Target, a translation initiation factor IF-2 N-terminal domain-containing protein from Thermomonosporaceae (possibly one domain of it): MTMRIYQLAKELDVETRVVLNTMYELGLFIRSAASSITPEEEKQIREELHVIRDKGQGSRRRLSTG

Starting antibody Fv: VH: QVQLVQSGAEVKKPGASVKVSCKASGYIFDIYQAHWVRQAPGQGLEWMGRIALDRGTTKYAPRLQDRVTMTRDTSTSTVYMELSSLRSEDTAVYYCARISATDLDYWGQGTTVTVSS VL: DVVMTQSPLSLPVTLGQPASISCKSSQSLDKDLNFSFLNWFQQRPGQSPRRLIYEVSKRASGVPDRFSGSGSGTDFTLKISRVEAEDVGVYYCMQLSFEGDTFGQGTRLEIK

In silico complex, binder last:
Amino acid sequence: MTMRIYQLAKELDVETRVVLNTMYELGLFIRSAASSITPEEEKQIREELHVIRDKGQGSRRRLSTG
Amino acid sequence: QVQLVQSGAEVKKPGASVKVSCKASGYIFDIYQAHWVRQAPGQGLEWMGRIALDRGTTKYAPRLQDRVTMTRDTSTSTVYMELSSLRSEDTAVYYCARISATDLDYWGQGTTVTVSS
Amino acid sequence: DVVMTQSPLSLPVTLGQPASISCKSSQSLDKDLNFSFLNWFQQRPGQSPRRLIYEVSKRASGVPDRFSGSGSGTDFTLKISRVEAEDVGVYYCMQLSFEGDTFGQGTRLEIK
Repeated sequence: MTMRIYQLAKELDVETRVVLNTMYELGLFIRSAASSITPEEEKQIREELHVIRDKGQGSRRRLSTG
Repeated sequence: QVQLVQSGAEVKKPGASVKVSCKASGYIFDIYQAHWVRQAPGQGLEWMGRIALDRGTTKYAPRLQDRVTMTRDTSTSTVYMELSSLRSEDTAVYYCARISATDLDYWGQGTTVTVSS
Repeated sequence: DVVMTQSPLSLPVTLGQPASISCKSSQSLDKDLNFSFLNWFQQRPGQSPRRLIYEVSKRASGVPDRFSGSGSGTDFTLKISRVEAEDVGVYYCMQLSFEGDTFGQGTRLEIK
């Protein structure tokens, strides 16, 4: 069963805009806030939000290069 | 502190290509995309496109999509913008920027590209 | 492609007085998202741009509180409560979207 953007936000206990910002930064396409995301997109979003939470709890970070 | 340092000014003839580089120095948090924005003399800002740094995925402005290519080299913290089939109307200052959906933005110093016959 | 239209394009203001700049999008920025990626940038003469406002109304770090943003749907506004000499420059709205980003055409703020 595919997950909707707002459901993922609720499950992760973040605002929907946090998921949307993450999708924008990852270069993912959005259909609407009520749209389903693919399992691959869900995995990418979860992995990226895990990195953000680690940064928010400490100085640990992944180097983002430009 | 983060700096975006761009390659030097270029003078080109119509029909040529130009490749501008932008190297990030300093420490970067949670900024995953680089943008290219240009500004013709006396004109406003024109968004050219963006590249997601971790994955290399790109999105280009429709007006430029057939002439612009953006790439990155993660080992040197550098992004590139190449514009082909240059015309006189491509004369502009070209900026690289890290413009996130969040509160931080960093801009390079700009690279002047002049296209003249 | 989302078109951003600013007004006025030229804005002469007396020092210490308020200024207001409008930005209208060709389509709703918050239609199905319940969220808008609307930014405001300032470009002082001879300088690179800098962001003033993100997410419609949030001030970027280091931006004075005399700058405020508001709006929704297709209509957005940047306000400067008391214009100072250092505010001279060109102001741009910019929308960020999954389909691509766009700037407005700019509003030149001048001291009269």

Binder residues are marked HC (heavy chain) or LC (light chain), and unmarked residues belong to the target. Numbering is sequential along each chain. The starting site centred on the helical residues R17, L20, N21, Y24 and E25 and the adjoining loop from L28 to I30. Both chains met at Y24, while the first HC loop reached E48 and K55. All structures and binding outcomes here were estimated by computation, and none was measured.

Each variant was built on and compared with the reference, meaning the best design so far. Only beneficial variants were carried forward.

HC T102I, in CDR-H3, was predicted to be neutral. The threonine had only grazed N21, whereas the isoleucine lay against I52 in a shifted pose. That hydrophobic contact may have been offset by the loss of the LC E55 salt bridge to R17 and of HC Q33 packing against E25.

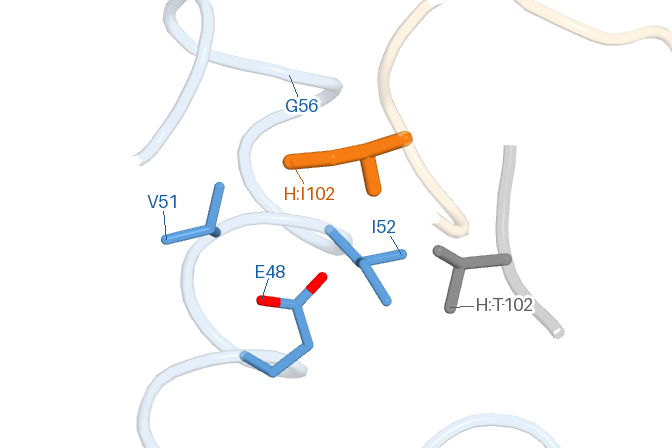
HC T102I near E48, V51, I52 and G56, with the old binder laid onto the new pose, the old side chain gray, the new one orange and target residues blue. Only one of the repeated predictions is pictured each time, with dashes for its possible hydrogen bonds; the discussion ignores those that don't recur across predictions.

The CDR-H1 edit HC Q33A was also predicted to be neutral. Glutamine had hydrogen-bonded to the Y24 backbone and rested against E25. With alanine, the pose moved and the residue's own backbone bonded to E25, while LC E55 lost its hydrogen bond to N21. The long side chain appeared dispensable.

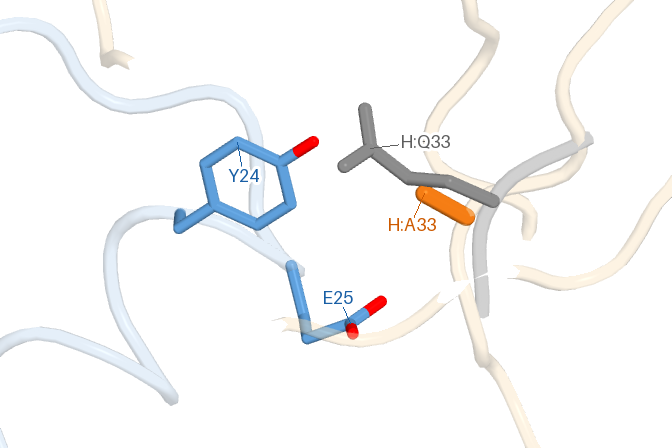
HC Q33A beside Y24 and E25.

For HC S100T, in CDR-H3, the prediction was neutral. Serine and threonine both carry a hydroxyl, and each only brushed E25. A new contact between HC Y32 and R60 brought no evident advantage.

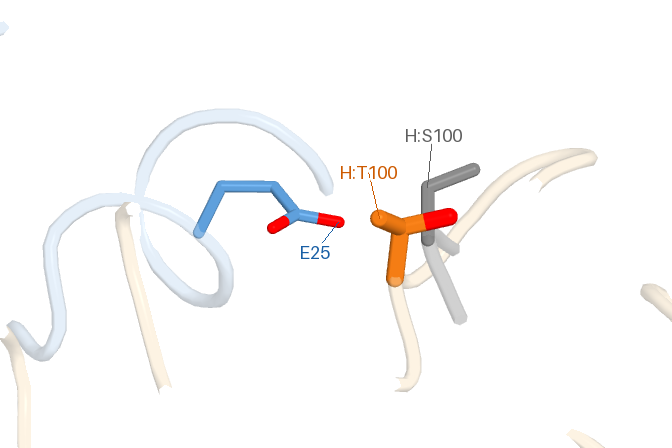
HC S100T beside E25.

LC D32K reversed a charge in CDR-L1 and was predicted to be neutral. Neither aspartate nor lysine made lasting contact with the target, which probably explains the indifference to charge.

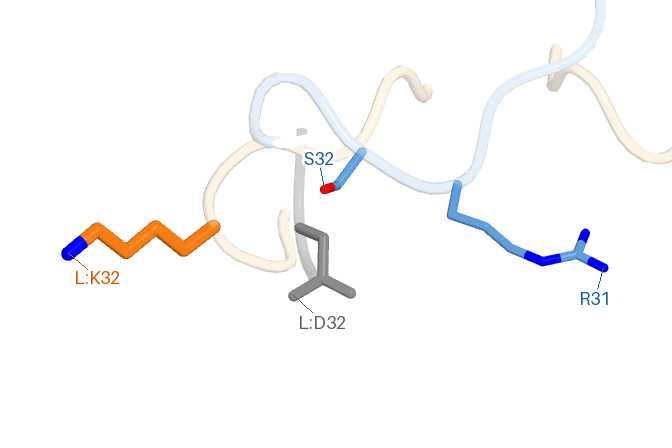
LC D32K with target residues R31 and S32.

Combining HC Q33A, HC R55I and HC A101P gave a neutral prediction, leaving the starting design as the reference. HC A33 again bonded to E25 through its backbone, and HC I55, in CDR-H2, stayed at the fringe of L26 and Q44, as the arginine had. In CDR-H3, proline lay against N21, Y24 and E25 but, having no amide hydrogen, gave up alanine's backbone bond to E25. LC E55 also lost its bond to N21, and LC F98 its contact with L28.

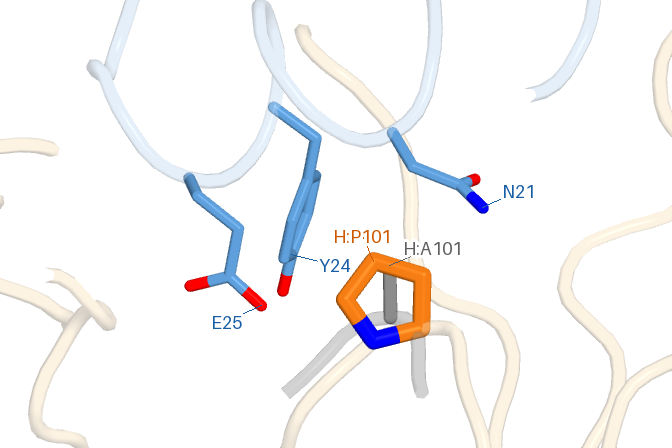
HC A101P among N21, Y24 and E25.

HC T57I, HC T102I and HC D103Y together were predicted to be beneficial, and this variant became the reference. The pose shifted, and CDR-H3 engaged the target's C-terminal tail. HC I102 settled against V18 and N21 and bonded backbone to backbone with G66. HC Y103 lay along L63, S64 and T65, where aspartate had made no stable contact. In CDR-H2, HC I57 turned a glancing contact with G27 into close packing. The added surface plausibly outweighed the hydrogen bonds lost from HC A101 to E25 and from LC E55 to N21. No single edit can be credited, and HC T102I alone had been neutral.

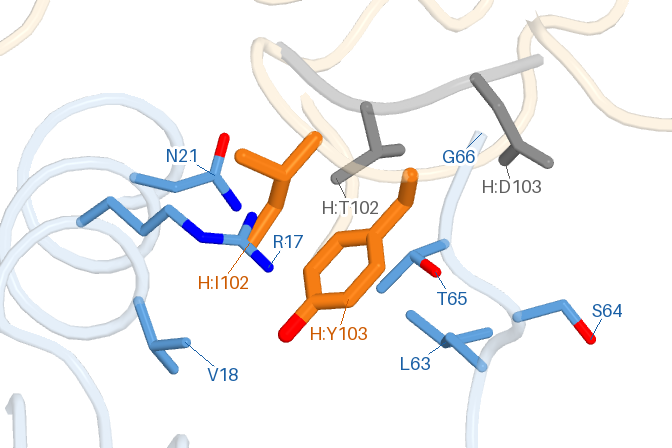
HC T102I and HC D103Y with V18, N21 and the stretch from L63 to G66.

HC Q33A, repeated on this reference, was predicted to be beneficial and was kept. Alanine gave up glutamine's contacts with Y24 but preserved the packing and backbone hydrogen bond with E25. No new contact explained the gain, though a small side chain may have suited the shifted pose. The same edit had been neutral earlier, so its value depended on its surroundings.

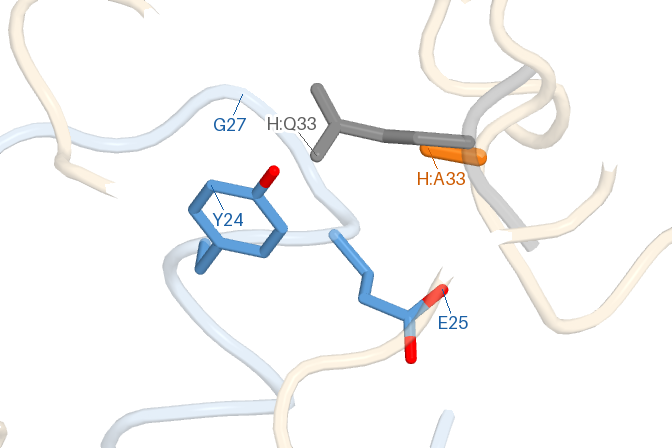
HC Q33A with Y24, E25 and G27.

The pair HC D54K and HC L104P was predicted to be beneficial and joined the reference. In CDR-H2, the aspartate had touched L26 while sitting close to the negative E48. Lysine only skimmed both, but presumably relieved the repulsion. In CDR-H3, proline kept the contact with G66 and lost leucine's backbone bond to S64, while LC Y54 gained packing and a hydrogen bond with T65. HC Y32 left L63, and HC A33 packed less closely against E25. Either the charge change or the rearrangement at the tail could have been responsible.

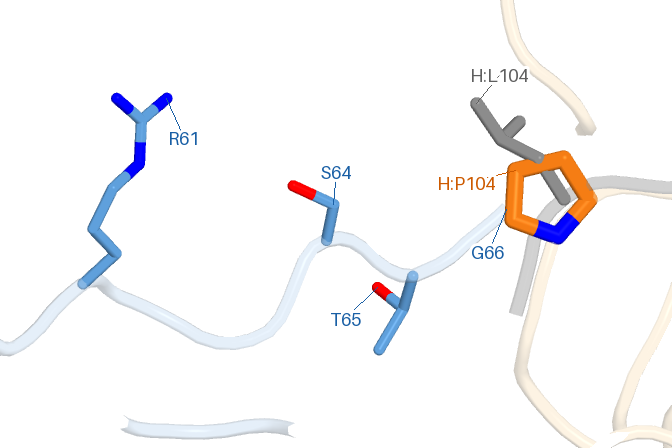
HC L104P with R61, S64, T65 and G66.

HC R50S with HC I57L, both in CDR-H2, was predicted to be strongly deleterious. Arginine had lain against Y24, which the short serine did not reach, and leucine lost the isoleucine's contact with G27, merely brushing L26. LC L33 and LC F98 also parted from S32 and L28, respectively. Uncovering the Y24 ring was a plausible cause, although the edits were not separated.

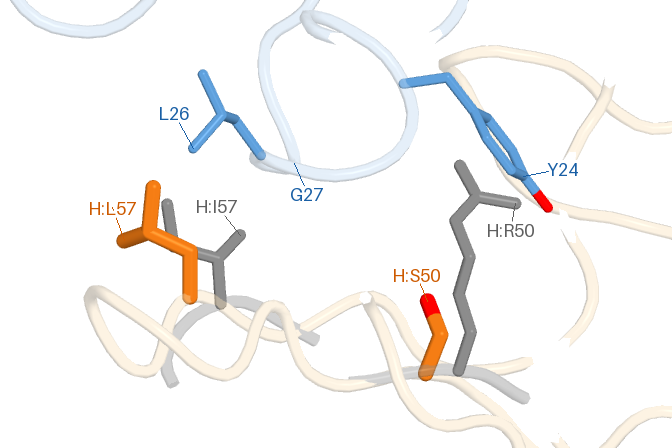
HC I57L and HC R50S with Y24, L26 and G27.

A variant carrying HC I57L, HC I102N, HC P104T and LC E99R was likewise predicted to be strongly deleterious. Leucine kept the G27 contact this time. HC N102, however, lost the packing against V18 and T65 and the backbone bond to G66, and hardly reached N21, while HC T104 came away from G66. Nearby, HC S100 lost its hydrogen bonds to N21 and E25. In CDR-L3, LC R99 still touched F29 but forfeited glutamate's salt bridge to R31. The polar replacements probably unseated CDR-H3, and the charge reversal may have added to the cost.

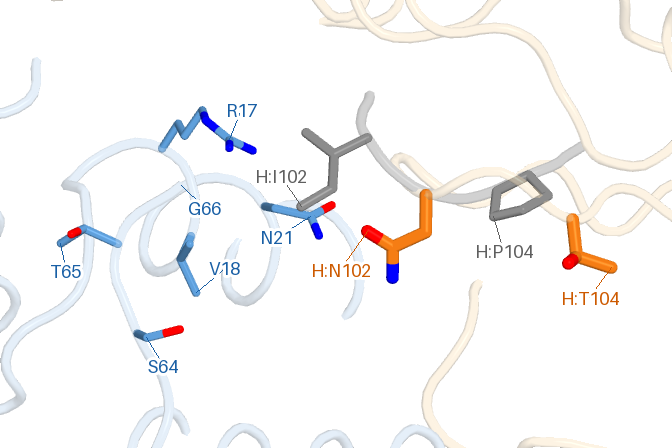
HC I102N and HC P104T with V18, N21, S64, T65 and G66.

On its own, LC L96N in CDR-L3 was predicted to be strongly deleterious. Asparagine still touched Y24, as leucine had, and even added a hydrogen bond to it. Yet LC D101 lost its packing against Y24, HC R55 its bond to Q44, and HC Y103 its contact with I52. The ring seemed to need a nonpolar neighbour here, perhaps because stripping water from an amide cost more than the new bond repaid.

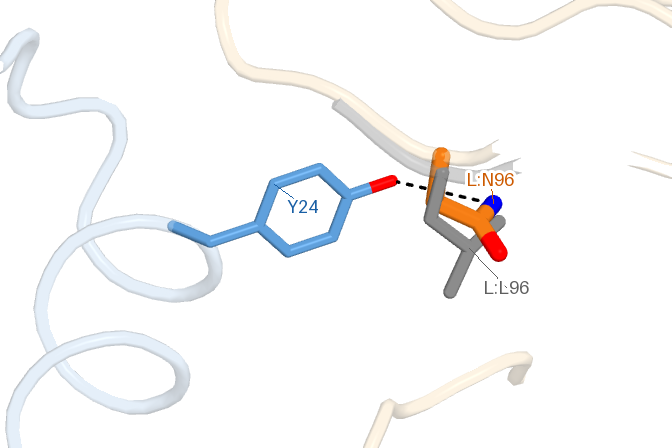
LC L96N beside Y24.

The prediction for LC L33R, LC F35W, LC K58Q and LC F98S together was strongly deleterious. LC F98, in CDR-L3, had nestled among L20, M23, Y24, L28, F29 and I30, and serine reached only F29. In CDR-L1, arginine lost leucine's contacts with S32 and A33, while tryptophan kept L20 and exchanged N21 for R17. The CDR-L2 glutamine removed a positive charge near R17. Emptying the hydrophobic patch was the likeliest cause, though it was not isolated.

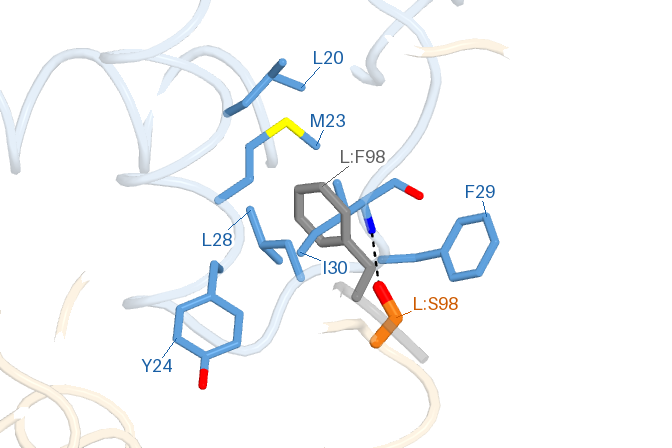
LC F98S among L20, M23, Y24, L28, F29 and I30.

HC I31S, in CDR-H1, was predicted to be neutral. Isoleucine's packing against E48 and I52 gave way to a serine hydrogen bond with E48. HC Y32 closed on E25, HC K54 on L26 and LC L33 on I30. The exchange appeared roughly even, and the reference stood.

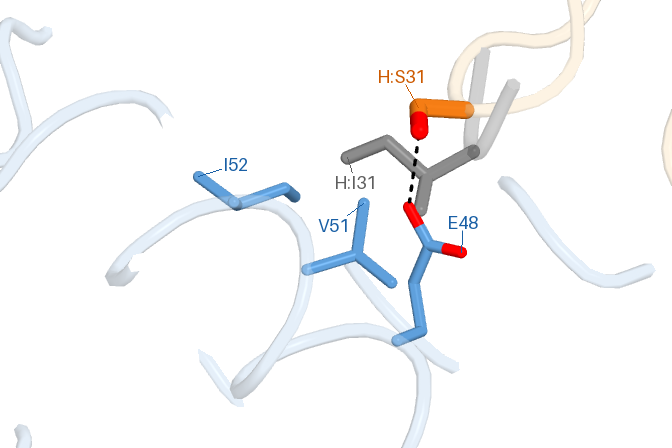
HC I31S with E48, V51 and I52.

HC I28T, HC D30T, HC I31S and HC A101P were predicted to be beneficial as a set, and all were carried forward. Neither CDR-H1 threonine held the target, so the isoleucine's contact with K55 went, as did the aspartate's faint approach to E48. HC S31 again bonded to E48. Proline traded a backbone bond to N21 for contact with Y24 while staying against N21, and HC R50 gained a hydrogen bond to Y24. Tighter enclosure of Y24 and less negative charge near E48 may both have helped. HC I31S and HC A101P had each appeared in a neutral variant, so the credit stayed with the combination.

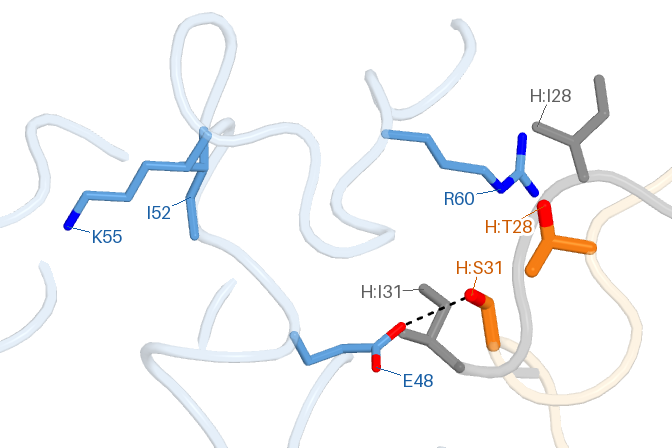
HC I31S and HC I28T with E48, I52, K55 and R60.

Pairing the reversal HC T28I with LC F37M was predicted to be neutral. Isoleucine recovered its contact with K55, and in CDR-L1 a marginal contact with R17 became a marginal one with Y24. LC D32 gained a backbone bond to S32. These contacts at the rim seemed to matter little.

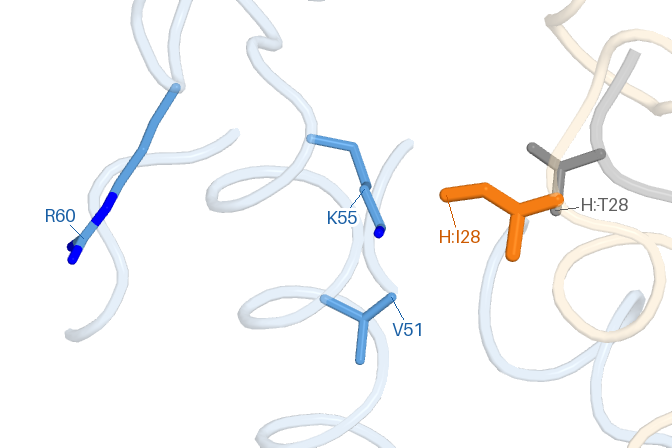
HC T28I with V51, K55 and R60.

HC S100Y with HC Y103H, both in CDR-H3, was predicted to be strongly deleterious. In the reference, HC S100 hydrogen-bonded to N21 and E25, and HC Y103 spanned N21 and the tail from L63 to T65. The variant could not be placed reliably on the target, so its contacts were unknown. Tyrosine may have been too bulky for the serine's space, and histidine may have offered the tail too little surface.

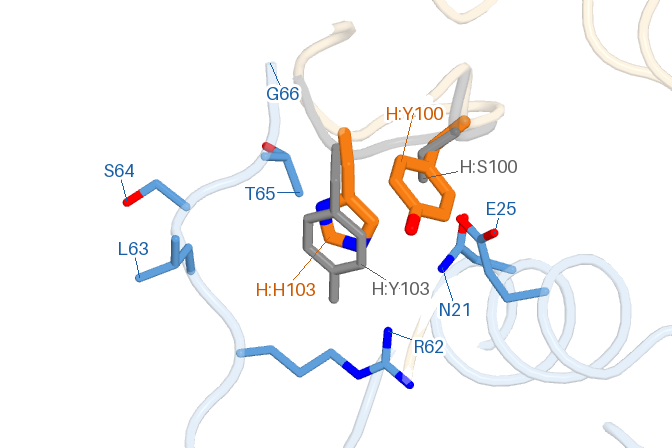
HC Y103H and HC S100Y, laid onto the earlier design's pose, with N21, E25 and the stretch from R62 to G66.

Together, HC Y32N, LC Y54K and LC K58W were predicted to be deleterious. Asparagine retained little of the HC tyrosine's contact with E25. The framework residue LC Y54 had bonded to T65 and lain against T65 and G66, and lysine did neither. The bonds from HC I102 and LC R51 to the G66 backbone also vanished. Tryptophan removed the like charge near R17 but found no partner. A looser hold on the tail was a reasonable explanation.

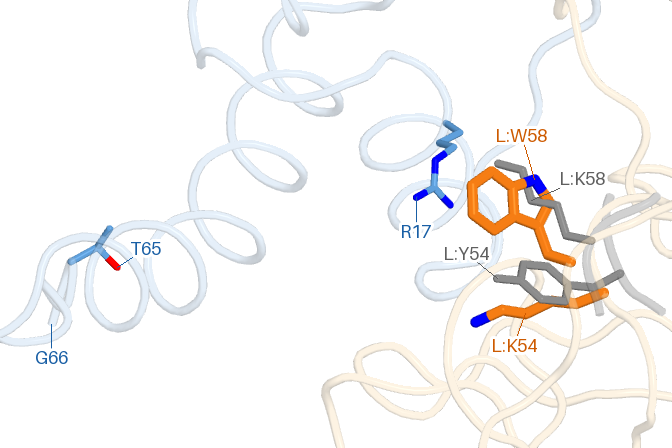
LC Y54K and LC K58W with R17, T65 and G66.

For HC Y32F, HC H35Y, HC S100T and LC L96Q, the predicted effect was strongly deleterious. HC F32 scarcely reached E25, and HC T100 touched it without serine's hydrogen bonds to N21 and E25. HC Y35 and LC Q96 both stayed against Y24, but the pose shifted, HC R55 left Q44, and HC I102 lost its bond to G66. HC S100T had been neutral before the serine formed those bonds, so it may have cost more here. An amide replacing LC L96 was also suspect, given the result of LC L96N.

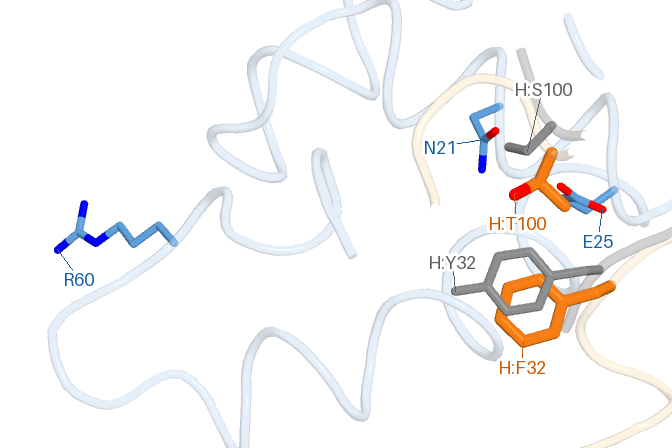
HC S100T and HC Y32F with N21, E25 and R60.

The best design carried the HC edits I28T, D30T, I31S, Q33A, D54K, T57I, A101P, T102I, D103Y and L104P, with the LC unchanged. It was predicted to bind far better than the start, and its interface was modelled with confidence.

Final design: VH: QVQLVQSGAEVKKPGASVKVSCKASGYTFTSYAAHWVRQAPGQGLEWMGRIALKRGITKYAPRLQDRVTMTRDTSTSTVYMELSSLRSEDTAVYYCARISPIYPDYWGQGTTVTVSS VL: DVVMTQSPLSLPVTLGQPASISCKSSQSLDKDLNFSFLNWFQQRPGQSPRRLIYEVSKRASGVPDRFSGSGSGTDFTLKISRVEAEDVGVYYCMQLSFEGDTFGQGTRLEIK

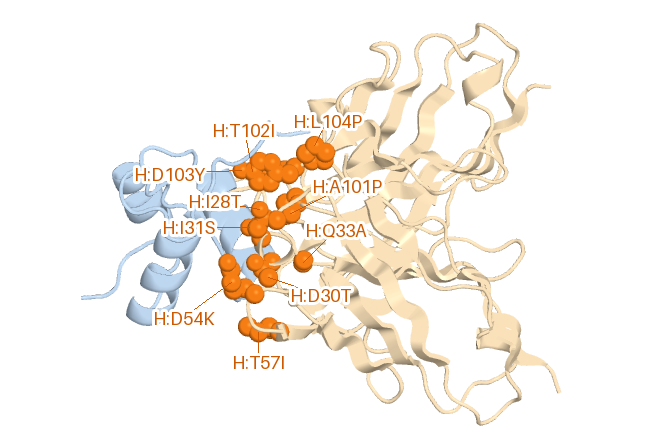
The whole final complex, with the target pale blue, the binder pale orange and side chains that differ from the start as orange spheres.

Against this target, the predictions favored enclosing Y24, with nonpolar LC L96 and HC P101, the ring of HC H35, and hydrogen bonds from HC R50 and LC D101. Beside it, they favored a large aromatic, LC F98, in the patch formed by L20, M23 and L28 to I30. N21 and E25 suited the small hydroxyl of HC S100, and E25 also suited a small HC A33 bonding through its backbone. The tail from L63 to G66 was best held by hydrophobic or aromatic residues: HC I102, HC Y103, HC P104 and LC Y54. Near E48, a hydrogen-bond donor and a positive charge, HC S31 and HC K54, featured in the best design.

The predictions argued against an amide in place of LC L96 and, on the evidence of combined edits, against shrinking HC R50 or LC F98, enlarging HC S100, making the tail-binding residues more polar, or keeping acidic side chains near E48.